# A nanobody against a Loigolactobacillus YoeB family toxin

An exposed helical aspartate marked this site on the target, a type II toxin-antitoxin system YoeB family toxin from Loigolactobacillus. The starting binder, a 118-residue nanobody, gathered several CDR3 side chains around it.

Target sequence: MGNFKVLEHHSITKQRTKLAQAQLLNIYEHILDQLADNPFTQNYQMELLEPRNKRPKTYSMRINNQHRVVYTVDKATKTVRVWSAWTHYEKTVKQLKQ

Starting nanobody: QVQLQESGGGLVQPGGSLRLSCAASGSISSIDAMGWYRQVPGKERELVATIYSGGDTYFADSARGRFTISRGNAKNTVYLQMNNLKPEDTAVYYCWSRQYGGGRVLTWGQGTQVTVSS

Here is the predicted structure of the unmutated complex.
């Protein structure tokens, strides 16, 4: 069984308010519980983010099509740090031409 | 520092019911959620149900409508009532609790086997 302590960066406080207003706080909470259990599962479309050779590695899990939980894992201390949960990608020029 | 003890698992026929119990002890004042996960051998654990300290509940799609989760009078015991059981509900069911004290930490019970024979 994995047992990780999950620490949220303090900037998450304002993002939690935005998540709650968008009715996304429940899925965010489930993602944090997943991180505490196993941060390396492929659930929630887990991805290793660029740059892939940066240490510590940065991962994401999707809240929805627009927002992701961005986190790092310290295996030695069994700690997950959550850096962002309100991540929005600008649409590419191709998508705008549709 | 929190200890969890599950009970109530067993063998049941399809369509039957079971009630699982989970008792928390130790440093329980920081618990803000309790609930159940289940695991089929060779697969990842999956969430079944959660009850929060404020009384709100959550159910995975596979459990919604068939399972209920509740607290006992002392609020350190949680029950999972499982109705209309199906062979695909066969798994080890783990009680878990969530605590906050400088970060989010989960505690897991040892698991109780539920077997639904066809």
């Amino acid at each position: 069984m994995g047992n990780f302590k999950v620490l949220e960066h303090h900037s998450i406080t304002k993002q939690r308010t935005k998540l709650a207003q968008a009715q996304l706080l429940n899925i965010y909470e489930h993602i944090l519980d997943q991180l505490a259990d196993n941060p390396f599962t492929q659930n929630y479309q887990m991805e290793l983010l660029e740059p892939r050779n940066k240490r510590p590695k940065t991962y994401s899990m999707r809240i929805n099509n627009q927002h992701r939980v961005v986190y790092t894992v310290d295996k030695a201390t069994k700690t997950v740090r959550v850096w962002s949960a309100w991540t929005h990608y600008e649409k590419t020029v191709k998508q705008l031409k549709q | 520092q929190v200890q969890l003890q599950e009970s109530g698992g067993g063998l049941v026929q399809p369509g039957g019911s079971l009630r699982l119990s989970c008792a928390a002890s130790g440093s329980i004042s920081s618990i803000d959620a309790m609930g159940w996960y289940r695991q089929v051998p060779g697969k990842e654990r999956e969430l079944v149900a959660t009850i929060y300290s404020g009384g709100d509940t959550y159910f995975a799609d596979s459990a919604r409508g068939r399972f209920t989760i509740s607290r006992g009078n002392a609020k350190n015991t949680v029950y999972l009532q499982m109705n209309n059981l199906k062979p695909e509900d066969t798994a080890v069911y783990y009680c878990w609790s969530r605590q906050y004290g400088g970060g989010r930490v989960l505690t897991w019970g040892q698991g109780t086997q539920v077997t639904v024979s066809s």

That aspartate was target D33. It formed salt bridges with binder R98 and R104 and lay against binder W96 and L106. Binder R104 also paired with target E29, while binder L47 and Y58 rested on target H30. Nanobody numbering is sequential, not an antibody scheme.

All structures and binding changes here were computed, and none was measured. Each trial modified the best design so far, the incumbent, and was compared with it.

## Trial 1: Y52F+G103S

Swapping in Y52F+G103S gave a weaker predicted binder. In CDR2, Y52 had only grazed target H30, whereas phenylalanine lay against target N26 and H30. CDR3 position 103 made no lasting contact as glycine or serine. The contacts did not explain the loss.

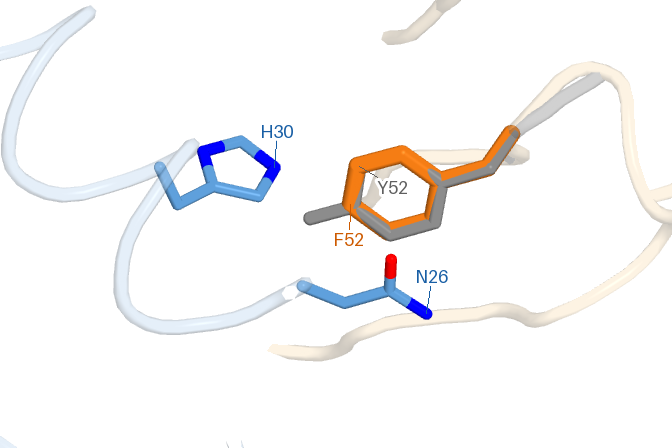
Y52F beside target N26 and H30, with the old binder laid onto the new pose; old side chains are gray, new ones orange and target residues blue. In every panel, a dashed line is a polar contact in that particular model; the text follows the consensus of the predictions, so the two can differ.

## Trial 2: V105P+L106V

V105P+L106V in CDR3 was expected to lower affinity. L106 had covered target D33 and A36, but valine merely brushed target N3. Neither valine nor proline at 105 engaged the target. Proline restricts the backbone and may have displaced its neighbour, a cost apparently not repaid by new hydrogen bonds from binder Y37 and Y52 to the target backbone.

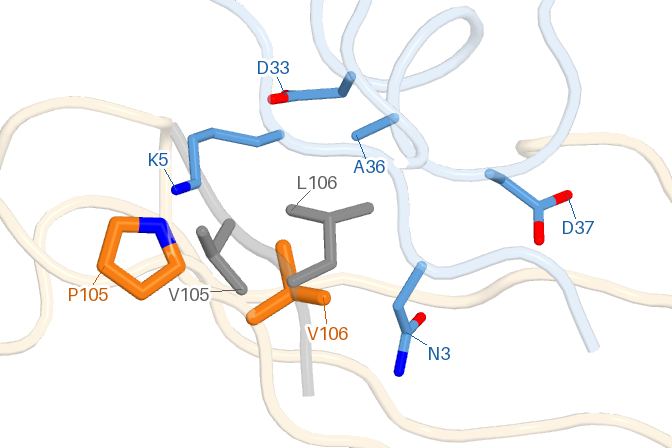
V105P+L106V with target N3, K5, D33, A36 and D37.

## Trial 3: Y100F+V105Y

Y100F+V105Y outperformed the incumbent in the prediction and was carried forward. CDR3 position 100 gave up a marginal touch on target E29. At 105, tyrosine reached target K5, on a strand that valine had not contacted; an aromatic ring suits the long hydrocarbon stem of lysine. The backbone of binder G101 also hydrogen-bonded to K5, and binder L106 met target D37. Engaging the strand plausibly helped, though neither substitution was tested alone.

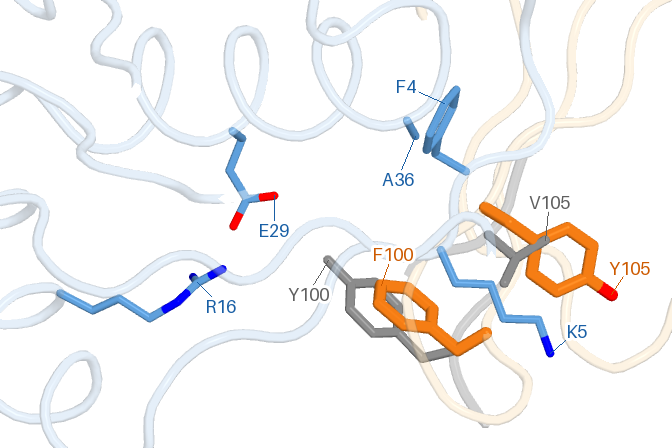
Y100F+V105Y with target F4, K5, R16, E29 and A36.

## Trial 4: Y105L+L106A

With Y105L+L106A installed, the binder was predicted to be inferior. The pose shifted, and L105 lay on target N3 and F4 instead of K5. Alanine at 106 lost leucine's hold on target A36 and D37. Despite new framework contacts, the hydrogen bonds from the binder backbone at G101 and R104 to target K5 and V6 disappeared, suggesting that CDR3 had slipped along the strand.

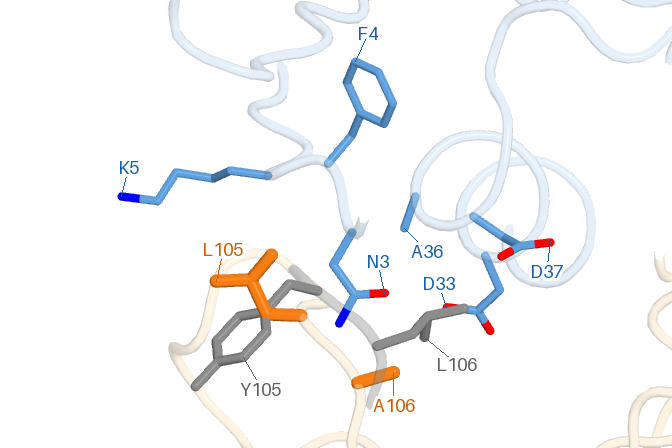
Y105L+L106A with target N3, F4, K5, D33, A36 and D37.

## Trial 5: G101L+R104Y

Swapping in G101L+R104Y left a much weaker binder in the model. L101 lost glycine's backbone hydrogen bond to target K5. Y104 kept the backbone pairing with target V6 and the packing on L32, and replaced arginine's like-charge approach to target R16 with a hydrogen bond. However, a neutral ring could not form the salt bridges to target E29 and D33, which probably mattered more.

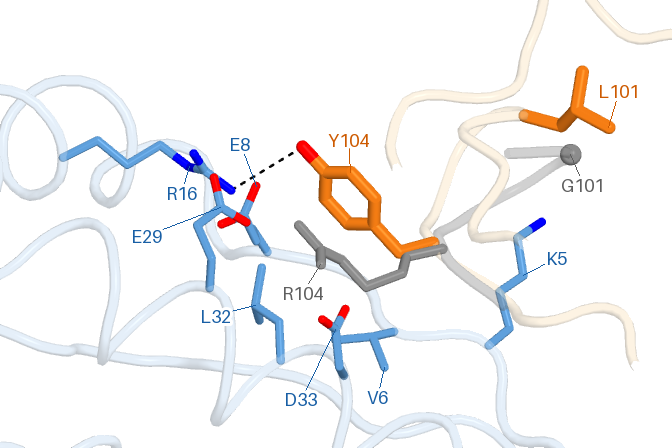
G101L+R104Y with target K5, V6, E8, R16, E29, L32 and D33.

## Trial 6: R104Y+L106N

R104Y+L106N was expected to lower affinity sharply. Y104 again hydrogen-bonded to target R16 at the expense of the salt bridges. N106 formed hydrogen bonds with target N3 and D33 and lay against D33 and A36, but lost leucine's contact with D37. Added hydrogen bonds seemed a poor exchange for charge pairing on this acidic helix.

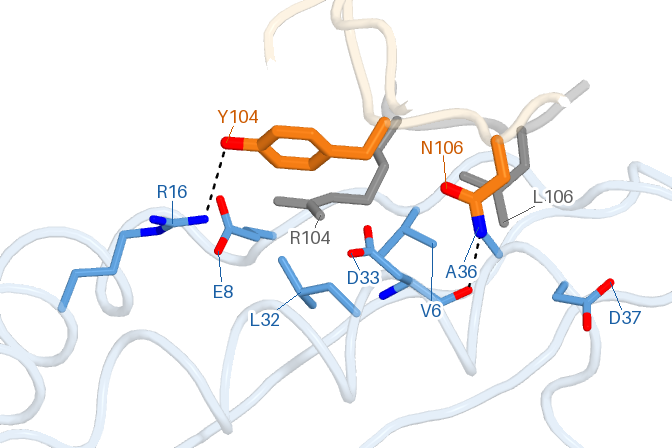
R104Y+L106N with target V6, E8, R16, L32, D33, A36 and D37.

## Trial 7: R98Q+R104Y

R98Q+R104Y fell far below the incumbent in predicted binding. Both CDR3 arginines had paired with target E29 and D33, and both replacements were neutral. The variant could not be placed reliably, so its contacts were unknown, but the loss of complementary charge was a likely cause.

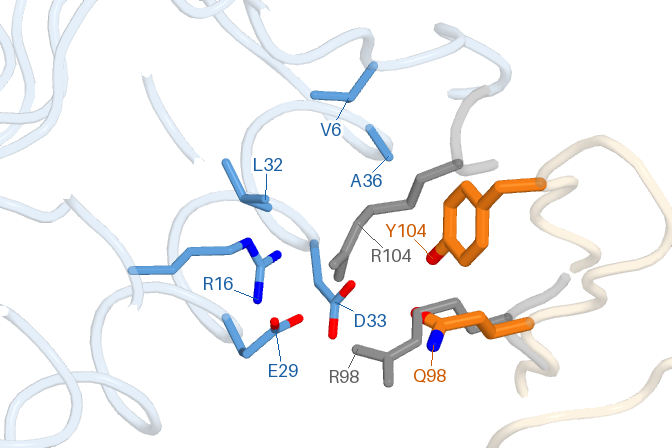
R98Q+R104Y laid onto the earlier pose, with target V6, R16, E29, L32, D33 and A36.

## Trial 8: Y58E+G103R

With Y58E+G103R installed, the binder was modelled as far inferior. CDR2 residue Y58 had rested on target H30, and G103 had skimmed target V6 and L7. No trustworthy pose emerged. Glutamate may have been unwelcome near an acidic surface, or arginine too bulky beside the strand.

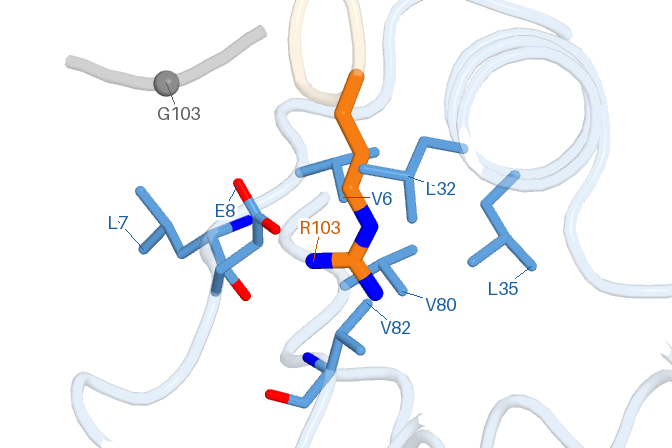
G103R laid onto the earlier pose, with target V6, L7, E8, L32, L35, V80 and V82.

## Trial 9: Y58F+G102L

Swapping in Y58F+G102L weakened predicted binding. F58 kept tyrosine's contact with target H30. In CDR3, G102 had grazed target K5 and L7, while leucine grazed only L7, and binder G101 lost its hydrogen bond to K5. Glycine permits backbone shapes that leucine disfavors, so the loop may have fitted the strand less well.

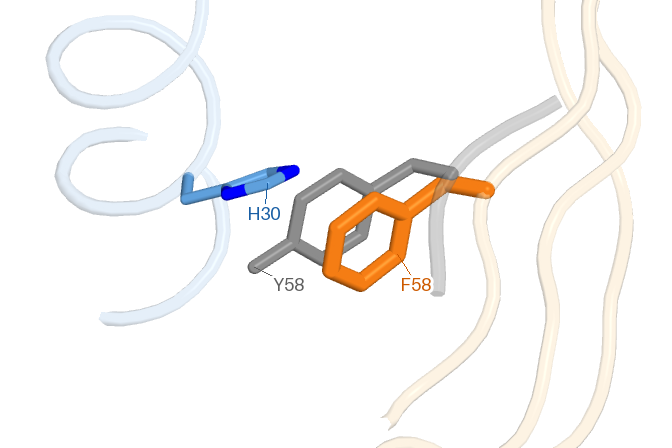
Y58F beside target H30.

## Trial 10: R98N+L106N

R98N+L106N was expected to reduce affinity greatly. It removed the charge that paired R98 with target E29 and D33, along with the leucine on target A36 and D37. The modelled pose was too uncertain to interpret, although keeping binder R104 was evidently not enough to rescue this pair.

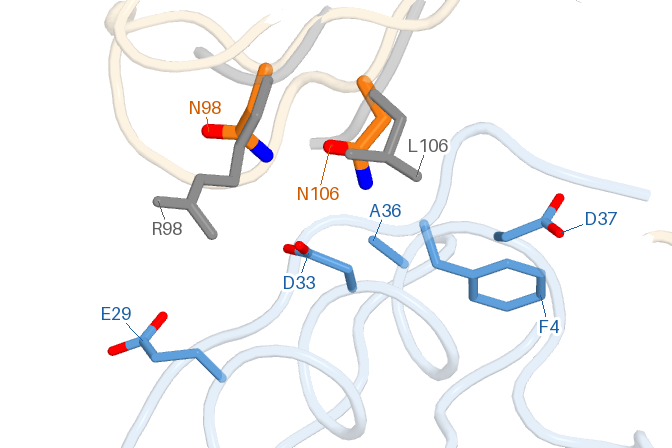
R98N+L106N laid onto the earlier pose, with target F4, E29, D33, A36 and D37.

## Trial 11: Y52S+L106V

Y52S+L106V surpassed the incumbent in predicted binding and replaced it. Serine gave up tyrosine's faint contact with target H30. V106 covered target D33 as well as A36 and D37. Binder W96 settled on target D33, and binder R104 and W108 hydrogen-bonded to the target's E29 backbone and D37, respectively, although R98 lost its bridge to E29.

Smaller side chains may have let the helix sit closer. L106V had also appeared in the unsuccessful trial 2, beside proline, so its value probably depended on context.

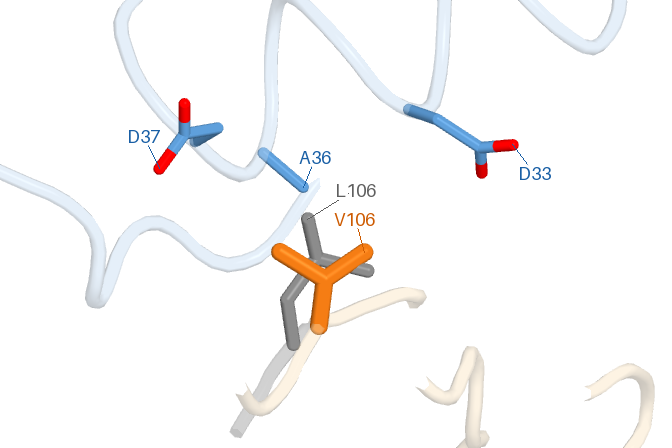
L106V with target D33, A36 and D37.

## Trial 12: A33V+Q99Y

With A33V+Q99Y installed, the binder was predicted to be superior, and it became the incumbent. Neither binder position, 33 in CDR1 or 99 in CDR3, had a stable target contact before or after. Binder Y105 gained target F4, while binder L47 and Y58 left target H30 and binder E44 lost a hydrogen bond to target N43. The contacts offered no clear explanation; an effect on loop shape was possible.

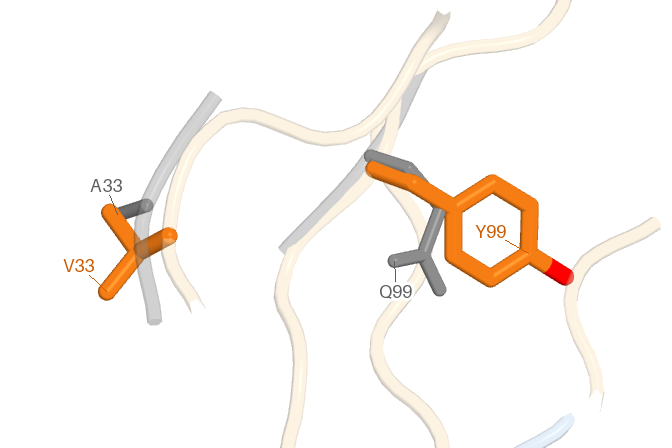
A33V+Q99Y, with no target residue close enough to be drawn.

## Trial 13: R98N+R104V

Swapping in R98N+R104V produced a far weaker predicted binder. R98 had bridged to target D33, and R104 to both E29 and D33 while lying on L32. Asparagine and valine offered neither the charge nor the reach. As in trial 7, no dependable pose was found without these arginines.

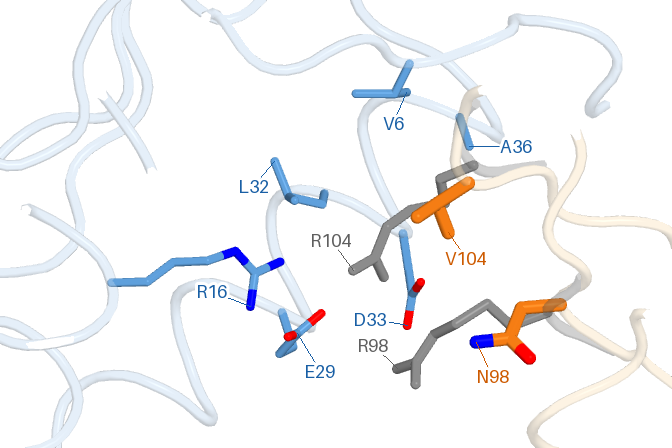
R98N+R104V laid onto the earlier pose, with target V6, R16, E29, L32, D33 and A36.

## Trial 14: W96S+Y105F

W96S+Y105F was expected to lower affinity substantially. F105 retained tyrosine's contacts with target F4 and K5. At the base of CDR3, serine lost tryptophan's contact with target D33, and binder V106 left target D37. Binder L47 and Y58 returned to target H30 without making up the difference. The missing tryptophan bulk was the likelier cause, though it was not isolated.

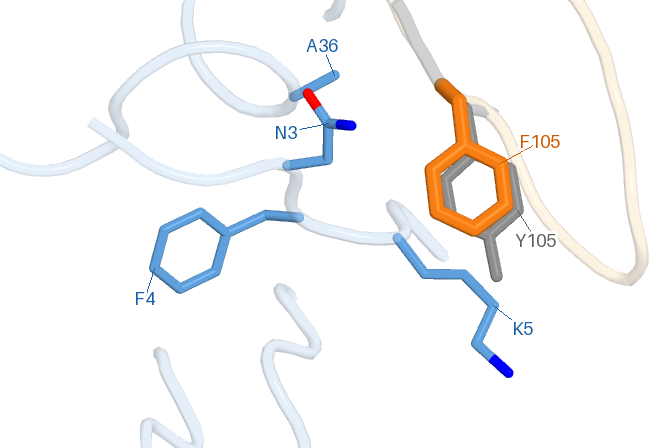
Y105F with target N3, F4, K5 and A36.

## Trial 15: G102W+V106F

G102W+V106F trailed the incumbent by a wide predicted margin. W102 lost glycine's light contact with target K5 and L7. F106 kept valine's helix contacts and added target G2, but the pose moved. Binder R45 gained a salt bridge to target D37, while binder R104 and W108 lost their hydrogen bonds to the helix and Y105 left target F4. The larger rings may have pushed the interface out of alignment.

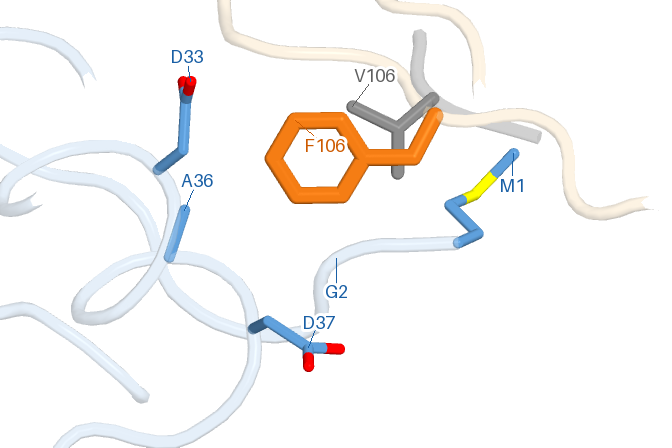
V106F with target M1, G2, D33, A36 and D37, with the old binder laid onto the new pose.

## Trial 16: G103R+Y105A

With G103R+Y105A installed, the binder was computed to be markedly inferior. R103 lay against target K5 but lost glycine's light contact with V6 and L7. Alanine at 105 could not reach target F4 or K5, and binder R104 lost its hydrogen bond to the backbone of target E29. Both the missing ring and a positive charge beside lysine could have contributed.

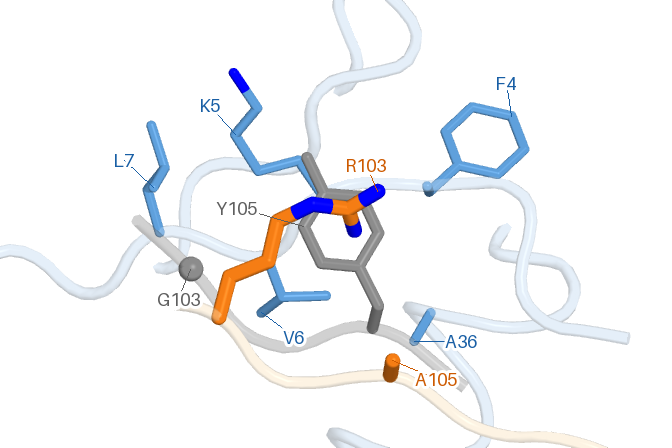
G103R+Y105A with target F4, K5, V6, L7 and A36.

## Trial 17: R98Y+Y105F

Swapping in R98Y+Y105F left a much weaker predicted binder. Tyrosine could not reproduce the salt bridge from R98 to target D33, and the pose was too uncertain to read. Because F105 had preserved its packing on target F4 and K5 in trial 14, suspicion fell mainly on position 98.

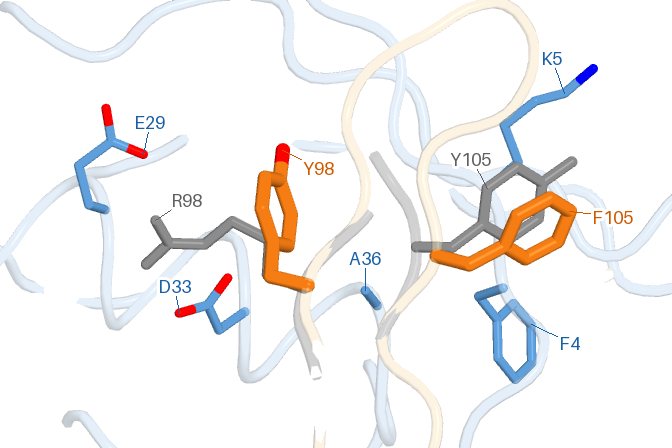
R98Y+Y105F laid onto the earlier pose, with target F4, K5, E29, D33 and A36.

## The best design

The best design came from trial 12 and carried A33V+Y52S+Q99Y+Y100F+V105Y+L106V. It was predicted to bind far better than the starting nanobody, with a confidently modelled interface.

Final sequence: QVQLQESGGGLVQPGGSLRLSCAASGSISSIDVMGWYRQVPGKERELVATISSGGDTYFADSARGRFTISRGNAKNTVYLQMNNLKPEDTAVYYCWSRYFGGGRYVTWGQGTQVTVSS

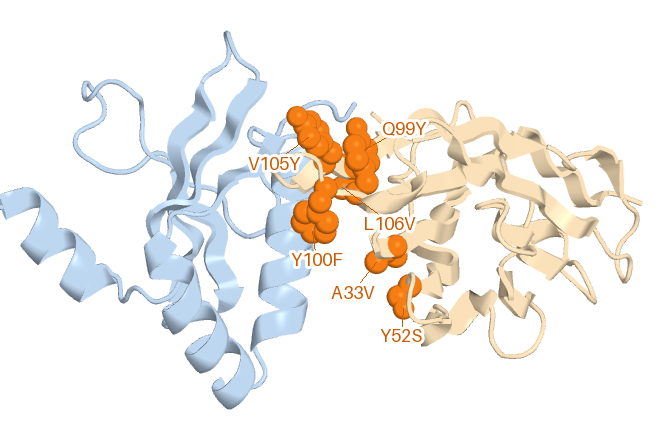
The final complex, with the target pale blue, the binder pale orange and side chains that differ from the start as orange spheres.

## What this target wants from a binder

The predictions favored a CDR3 spanning the target's acidic helix and N-terminal strand. On the helix, they favored arginine at binder 98 and 104, facing target D33 and E29. R104 also paired its backbone with target V6 and was preferred despite the nearby target R16. Binder W96 supplied bulk against target D33, a compact aliphatic residue at 106 covered D33, A36 and D37, and framework W108 hydrogen-bonded to D37.

On the strand side, the predictions favored an aromatic ring at binder 105, best supported as tyrosine, against target F4 and K5, with glycines at binder 101 to 103. Contact with target H30 appeared dispensable.

Designs fared worse in the predictions when they neutralized either arginine, shrank 96, filled the glycine stretch, put proline, leucine or alanine at 105, or put alanine, asparagine or phenylalanine at 106. Because every trial paired substitutions, these preferences were inferences rather than isolated effects.